The target is a WXG100 family type VII secretion target from Pseudonocardia.

Target sequence: MPELQPSTLRVDPDKIRSMISTYENAANRVYSILTDLNRRGRIEVPWAADRVSVEMTSHYNAQVFDGEYSTYAAIKKYESELRAVTRTLRDILAGYERTEAEAEAAVLAAGRPGGGS

Starting binder sequence: MKDFLEKHFEYLKRSREKLKNGDSETRSDVIDELSENDSKDQEELIEFLKENIGYIEKYFEKYFLK

Structure prediction before any mutation:
């Protein structure tokens, strides 16, 4: 890392923890929406036995649920990105905590006979 | 709905890339930006999703469950 100055980062670990909670909660709420949509919105049985009803049901399910470009797929992609942000924030928090632990160790070493690092 | 979701997806993806690949100053800036907007933006998005799913349910009821 070319810039190793934690004080210039001005990162509050409690702020990062709050953000992780916020994005995780959002991801969980999106997951619940997807579950409800799949459970309540899918047409399992066409409303009539004729070919039009069967074909319309198939098209609807594909457009909303099953296609690569379906509404469900778009919402799922967004949920996945929310969770990816959460993972990245957790990695940053872990790195920040390591850097702070290293700085604390250096201070303690400086307060004992060896002096700074 | 898909355009709205794609806009928010791309924003989050760009922010995540900056968090992962950026220097400490960039990370701090992105964290501050996301922190200022995260609760409000997420609530707006969740309400948008609920509203759009409500349209799907209403269409479903009107044309498929009569």
């Amino acid at each position: 890392m070319p810039e190793l100055q934690p004080s210039t980062l001005r990162v509050d670990p409690d702020k990062i923890r709050s953000m992780i909670s916020t994005y995780e909660n959002a991801a969980n709420r999106v997951y619940s929406i997807l579950t409800d949509l799949n459970r309540r919105g899918r047409i399992e049985v066409p409303w009539a036995a004729d070919r039009v009803s069967v074909e319309m049901t198939s098209h609807y399910n594909a457009q909303v649920f099953d296609g690569e470009y379906s509404t469900y797929a778009a919402i799922k992609k967004y949920e996945s990105e929310l969770r990816a942000v959460t993972r990245t924030l957790r990695d940053i928090l872990a790195g920040y905590e390591r850097t702070e632990a290293e700085a604390e160790a250096a201070v303690l070493a400086a307060g004992r006979p060896g002096g700074g690092s | 709905m898909k355009d709205f979701l794609e806009k928010h997806f791309e924003y989050l993806k760009r922010s995540r890339e900056k968090l992962k690949n950026g220097d400490s100053e960039t990370r701090s800036d992105v964290i501050d930006e996301l922190s200022e907007n995260d609760s409000k933006d997420q609530e707006e998005l969740i309400e948008f999703l609920k509203e759009n799913i409500g349209y799907i349910e209403k269409y479903f009821e009107k044309y498929f469950l009569k």

All structures and outcomes here are computed rather than measured, with each effect inferred by comparing how predicted interfaces score.

## Trial 1: K2R

K2R exchanges one positive side chain for another in the binder's first helix. The starting design has no reliably predicted placement on the target, so no contacts can be assigned to K2.

The replacement is predicted to be neutral, and the starting design is kept. The placement remains uncertain with arginine, so little can be learned about this position.

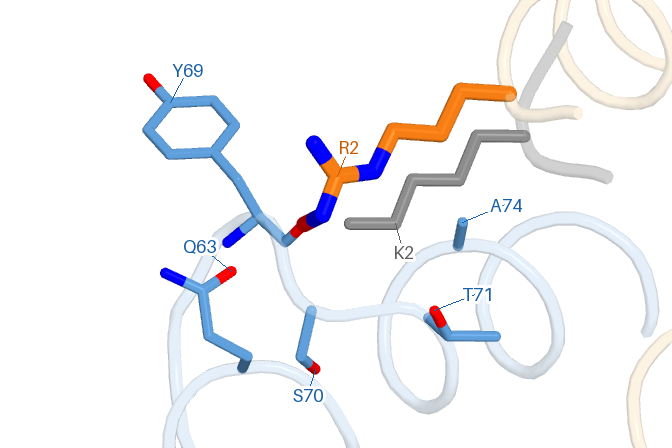
K2R near target Y69, S70 and T71, with the old side chain in gray, the new one in orange and target residues in blue. In every panel, a dashed line is a polar contact in that particular model; the text goes by what most predictions agree on, which may be fewer bonds.

## Trial 2: E57I

E57I puts a branched hydrocarbon in place of a glutamate in the binder's second helix. The partners of E57, like those of K2, are unknown.

By the score, the variant is far superior, and it becomes the best design so far. The binder now takes a defined position, with I57 against target D36, L37 and R40. Glutamate may have been repelled by D36, whereas an uncharged side chain can rest against the leucine and the hydrocarbon stem of the arginine.

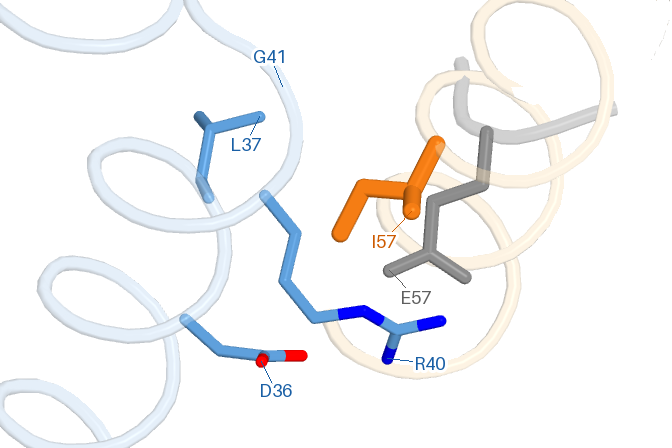
E57I beside target D36, L37, R40 and G41.

## Trial 3: I53Y

I53Y enlarges a binder residue one helical turn before position 57. The isoleucine lies against a nonpolar patch formed by target I33, L37 and I75.

The change is predicted to be strongly deleterious, and I53 stays. With tyrosine, the binder can no longer be placed with confidence. A long, rigid ring with a polar tip probably does not fit a space that suits a compact aliphatic group.

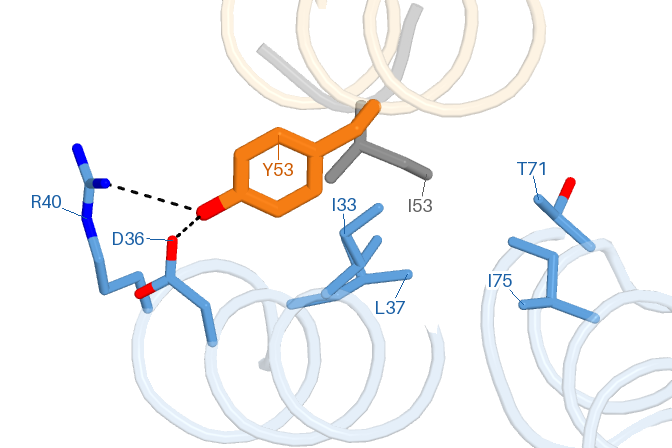
I53Y among target I33, D36, L37, R40, T71 and I75.

## Trial 4: H8Y

H8Y swaps one aromatic ring for a larger one in the binder's first helix, where the histidine touches target Y78.

This variant is inferior by the score and is set aside. Tyrosine still meets Y78. Elsewhere, the backbone of binder K13 gains a hydrogen bond to target E81, while binder K20 and S28 reach target T88 and R10, respectively. These additions do not explain the decline, but they show that more contacts need not mean a better design.

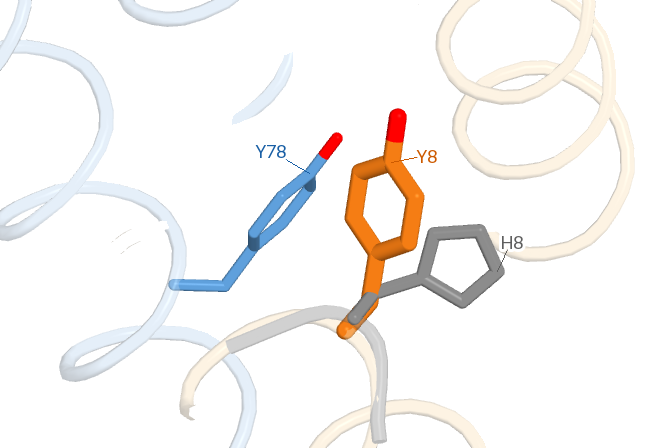
H8Y next to target Y78.

## Trial 5: D38L

D38L replaces an acid in the binder's second helix with a nonpolar residue of similar shape. The aspartate lies against target Y23 and forms a hydrogen bond with it.

The replacement is predicted to be beneficial and joins E57I in the best design so far. Leucine gives up the hydrogen bond but covers target M19 and T22 as well as Y23. Binder F9, S35 and Q42 gain contacts with target Y78, K15 and A26, respectively, while binder K2 leaves target S70. On this largely nonpolar surface, the hydrogen bond probably did not repay the cost of drawing a charge out of water.

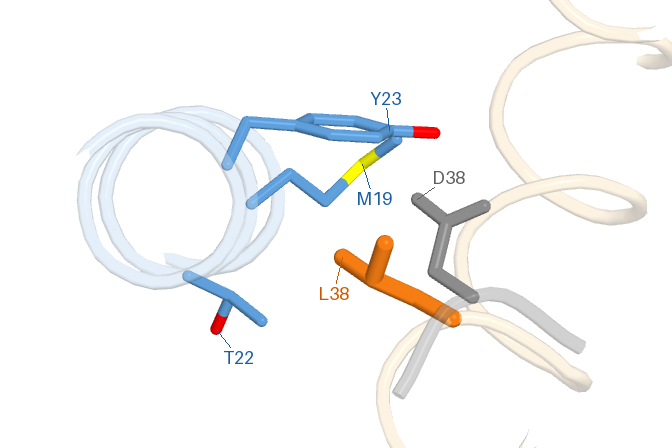
D38L facing target M19, T22 and Y23.

## Trial 6: K66Q

K66Q removes the positive side chain from the binder's last residue, which lies beyond the second helix and has no persistent partner on the target.

The score does not separate the two designs, so K66 remains. Glutamine finds no partner either, although binder K2 regains its contact with target S70. A terminal residue away from the interface is likely to be tolerant of such changes.

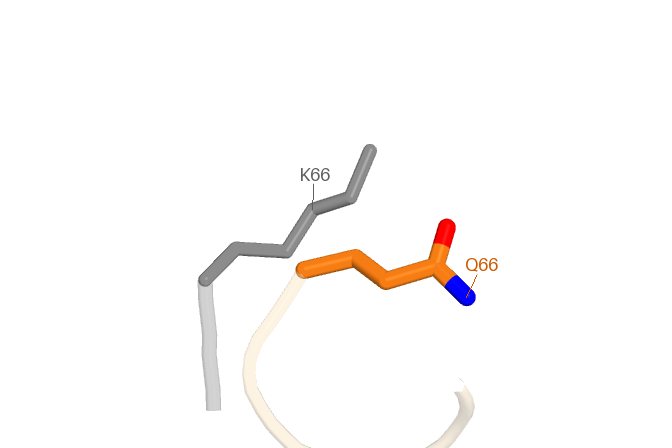
K66Q, with no target residue close enough to be drawn.

## Trial 7: E25K

E25K reverses a charge near the start of the binder's second helix, where the glutamate only grazes target L9.

The predicted effect is neutral, and the replacement is not kept. Lysine makes no lasting contact with the target. Since opposite charges serve about equally, this position probably faces mostly solvent.

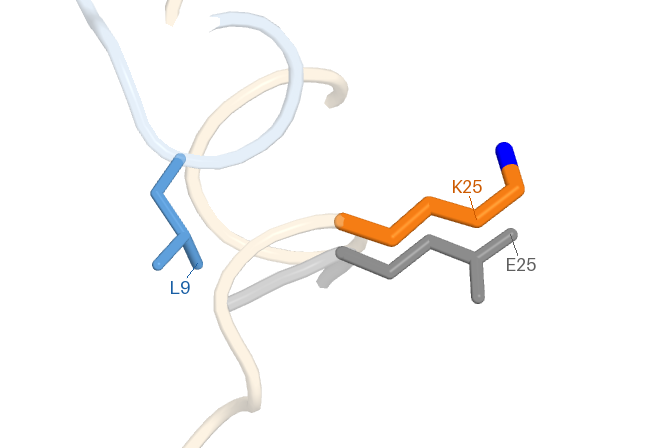
E25K near target L9.

## Trial 8: L12R

L12R introduces a long, charged side chain in the middle of the binder's first helix. The leucine nestles among target Y23, Y78, E81, L82 and V85.

The variant is far inferior by the score, and leucine is retained. The prediction no longer settles on a trustworthy arrangement of the two chains. Although E81 might seem a partner for arginine, the rest of the pocket is largely nonpolar, and burying a bulky charged group there is probably too costly.

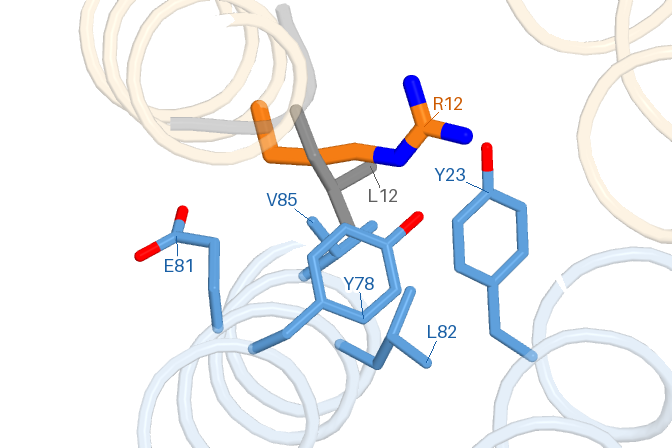
L12R among target Y23, Y78, E81, L82 and V85.

## Trial 9: K13N

K13N shortens the next binder residue and removes its charge. The lysine lies alongside target E81.

A strongly deleterious effect is predicted, so K13 stays. Asparagine keeps the contact and even adds a hydrogen bond to E81, but binder R16 no longer rests against that glutamate, and binder I46 loses target A26. Lysine may help through its positive charge near the acid, and it also favors a helix more than asparagine does.

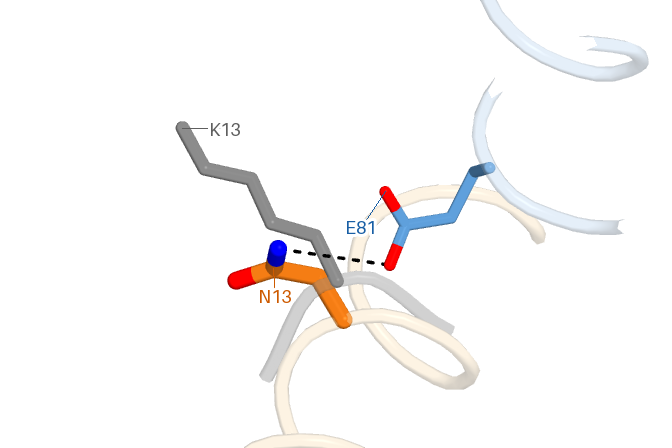
K13N beside target E81.

## Trial 10: I53S

I53S places a small polar residue at binder position 53. In the best design so far, the isoleucine touches target L37 and I75.

Serine is inferior by the score and is not adopted. It only brushes target I33 and L37, while binder I56 picks up a contact with L37. The patch is probably left poorly covered. Together with I53Y, this suggests a need for a medium-sized nonpolar residue, with the oversized option faring worse than the undersized one.

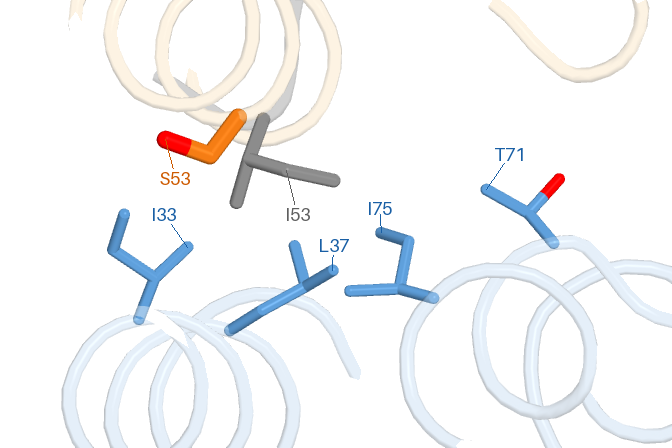
I53S facing target I33, L37, T71 and I75.

## Trial 11: I56Y

I56Y brings an aromatic ring into the binder's second helix, at a site where isoleucine makes only glancing contact with target Y60.

The replacement is predicted to be deleterious, leaving I56 in place. Tyrosine makes fuller contact with target Y60 and also reaches V64, so the contacts alone do not account for the result. Its bulk may be awkward to accommodate.

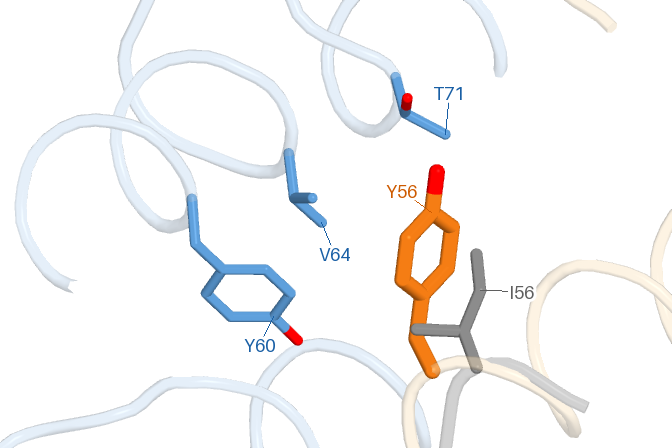
I56Y near target Y60, V64 and T71.

## Trial 12: L45Q

L45Q substitutes a polar amide for a leucine in the middle of the binder's second helix. The leucine rests against target Y78.

By the score, this design is far inferior, and L45 is kept. Glutamine scarcely reaches Y78, and binder I46 loses target A26, although binder H8 gains a hydrogen bond to Y78. The target's ring seems to need nonpolar cover, which the new polar link does not replace.

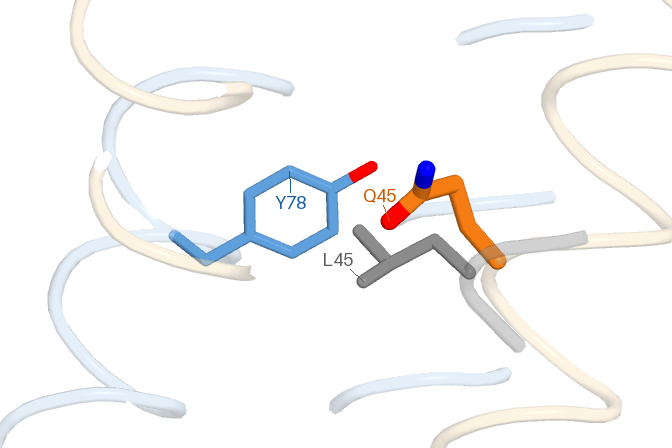
L45Q next to target Y78.

## Trial 13: I57Y

I57Y tests a larger side chain at binder position 57, where the isoleucine now leans on target R40.

The change is predicted to be neutral, so I57 remains. Tyrosine keeps the R40 contact and forms hydrogen bonds with target D36 and with the backbone of D36 and L37. Meanwhile, binder I46 and K50 lose target A26 and I33, respectively, which may offset the gains. With two quite different uncharged residues serving equally, the benefit of E57I may owe much to removing the acid.

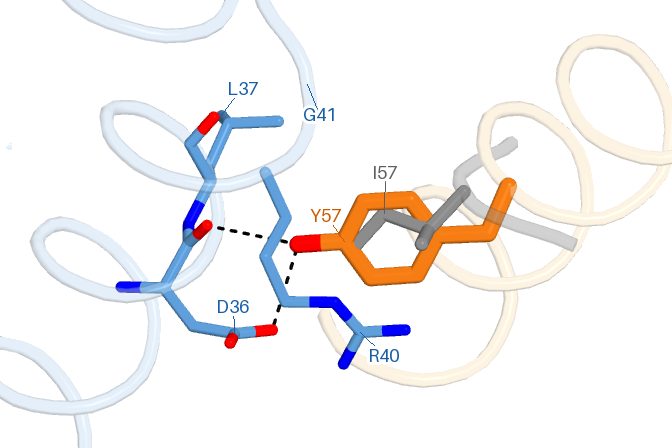
I57Y beside target D36, L37, R40 and G41.

## Trial 14: F9Y

F9Y adds a hydroxyl to a ring in the binder's first helix. The phenylalanine lies across target K77, Y78 and E81.

The two designs are about level by the score, and F9 stays. Tyrosine touches the same residues and forms no new hydrogen bond to the target. The shared ring probably does the work, with the hydroxyl merely tolerated.

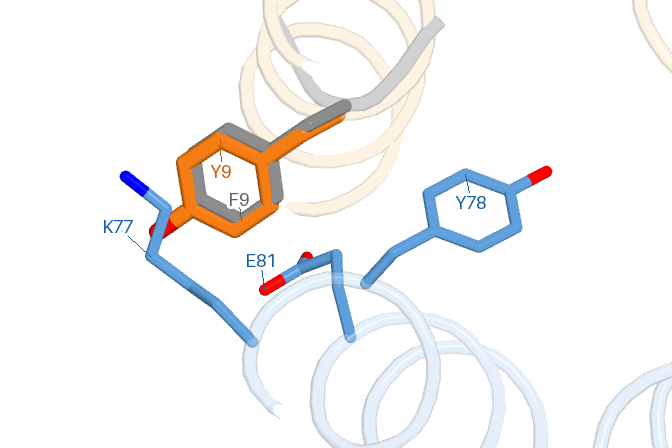
F9Y against target K77, Y78 and E81.

## Trial 15: T26L

T26L places a larger, nonpolar residue near the start of the binder's second helix. The threonine has no consistent contact with the target.

Leucine is predicted to be strongly deleterious and is not carried forward. It has no target partner either, and the only new contact is between binder L49 and target V30. The contacts leave this result unexplained, though an effect on the binder's own fold is possible.

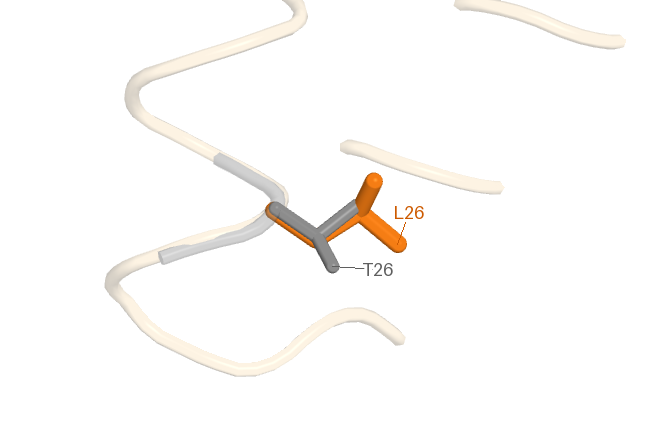
T26L, with no target residue near enough to be drawn.

## Trial 16: F60K

F60K replaces an aromatic ring with a flexible, positive side chain late in the binder's second helix. The phenylalanine touches target I43 and Y60.

The variant is superior by the score and becomes the best design so far. Lysine keeps both contacts, adds target G41 and forms a hydrogen bond with the backbone of target R40. Binder Y59 and F64 now meet target Y60, and binder I56 reaches target T71, while binder H8 leaves target Y78. The lysine's hydrocarbon stem probably stands in for the ring, while its amino group can satisfy a backbone carbonyl where a target helix ends.

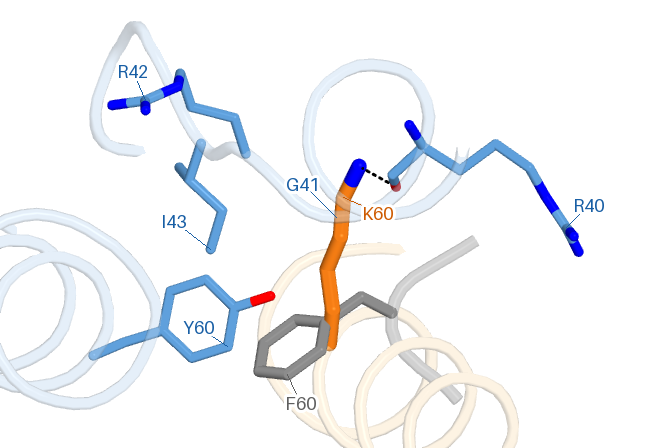
F60K among target R40, G41, R42, I43 and Y60.

## What the predictions favor

The best design overall carries E57I/D38L/F60K. It is far superior to the start by the score, and its interface is predicted with confidence.

Final binder sequence: MKDFLEKHFEYLKRSREKLKNGDSETRSDVIDELSENLSKDQEELIEFLKENIGYIIKYKEKYFLK

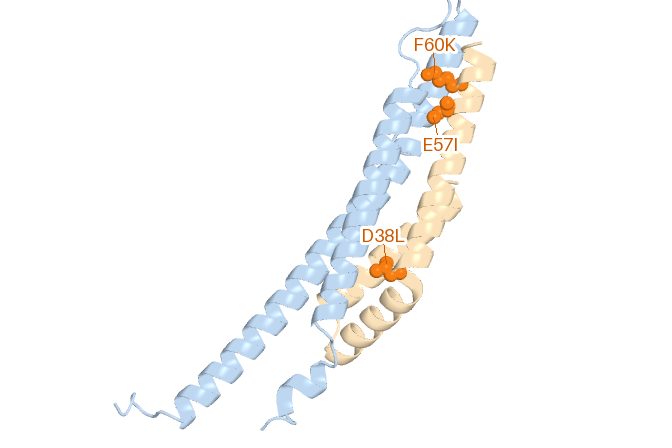
The whole final complex, with the target in pale blue, the binder in pale orange and the side chains that differ from the start as orange spheres.

The predictions favor a nonpolar core supplied by both binder helices. Binder L12 fills the pocket lined by target Y23, Y78, L82 and V85, L38 covers target M19, T22 and Y23, L45 covers target Y78, and I53 meets target I33 and L37. Medium-sized aliphatic side chains suit all these positions. Binder position 9 accepts phenylalanine or tyrosine, and position 57 accepts isoleucine or tyrosine beside target R40.

Around this core, lysine is favored at binder position 13, next to target E81, and at position 60, within reach of the backbone of target R40. The final model also shows salt bridges from binder E6, R16, D32 and E43 to target K77, E81, K15 and R29, respectively, and binder F64 lying against target I43, W47, M56, T57 and Y60. No trial tests these residues directly.

The predictions disfavor acids at binder positions 38 and 57, charged or polar residues in the core, tyrosine at 8, 53 and 56, and leucine at 26. They also argue against giving up a well-placed nonpolar or positive side chain merely to gain a hydrogen bond.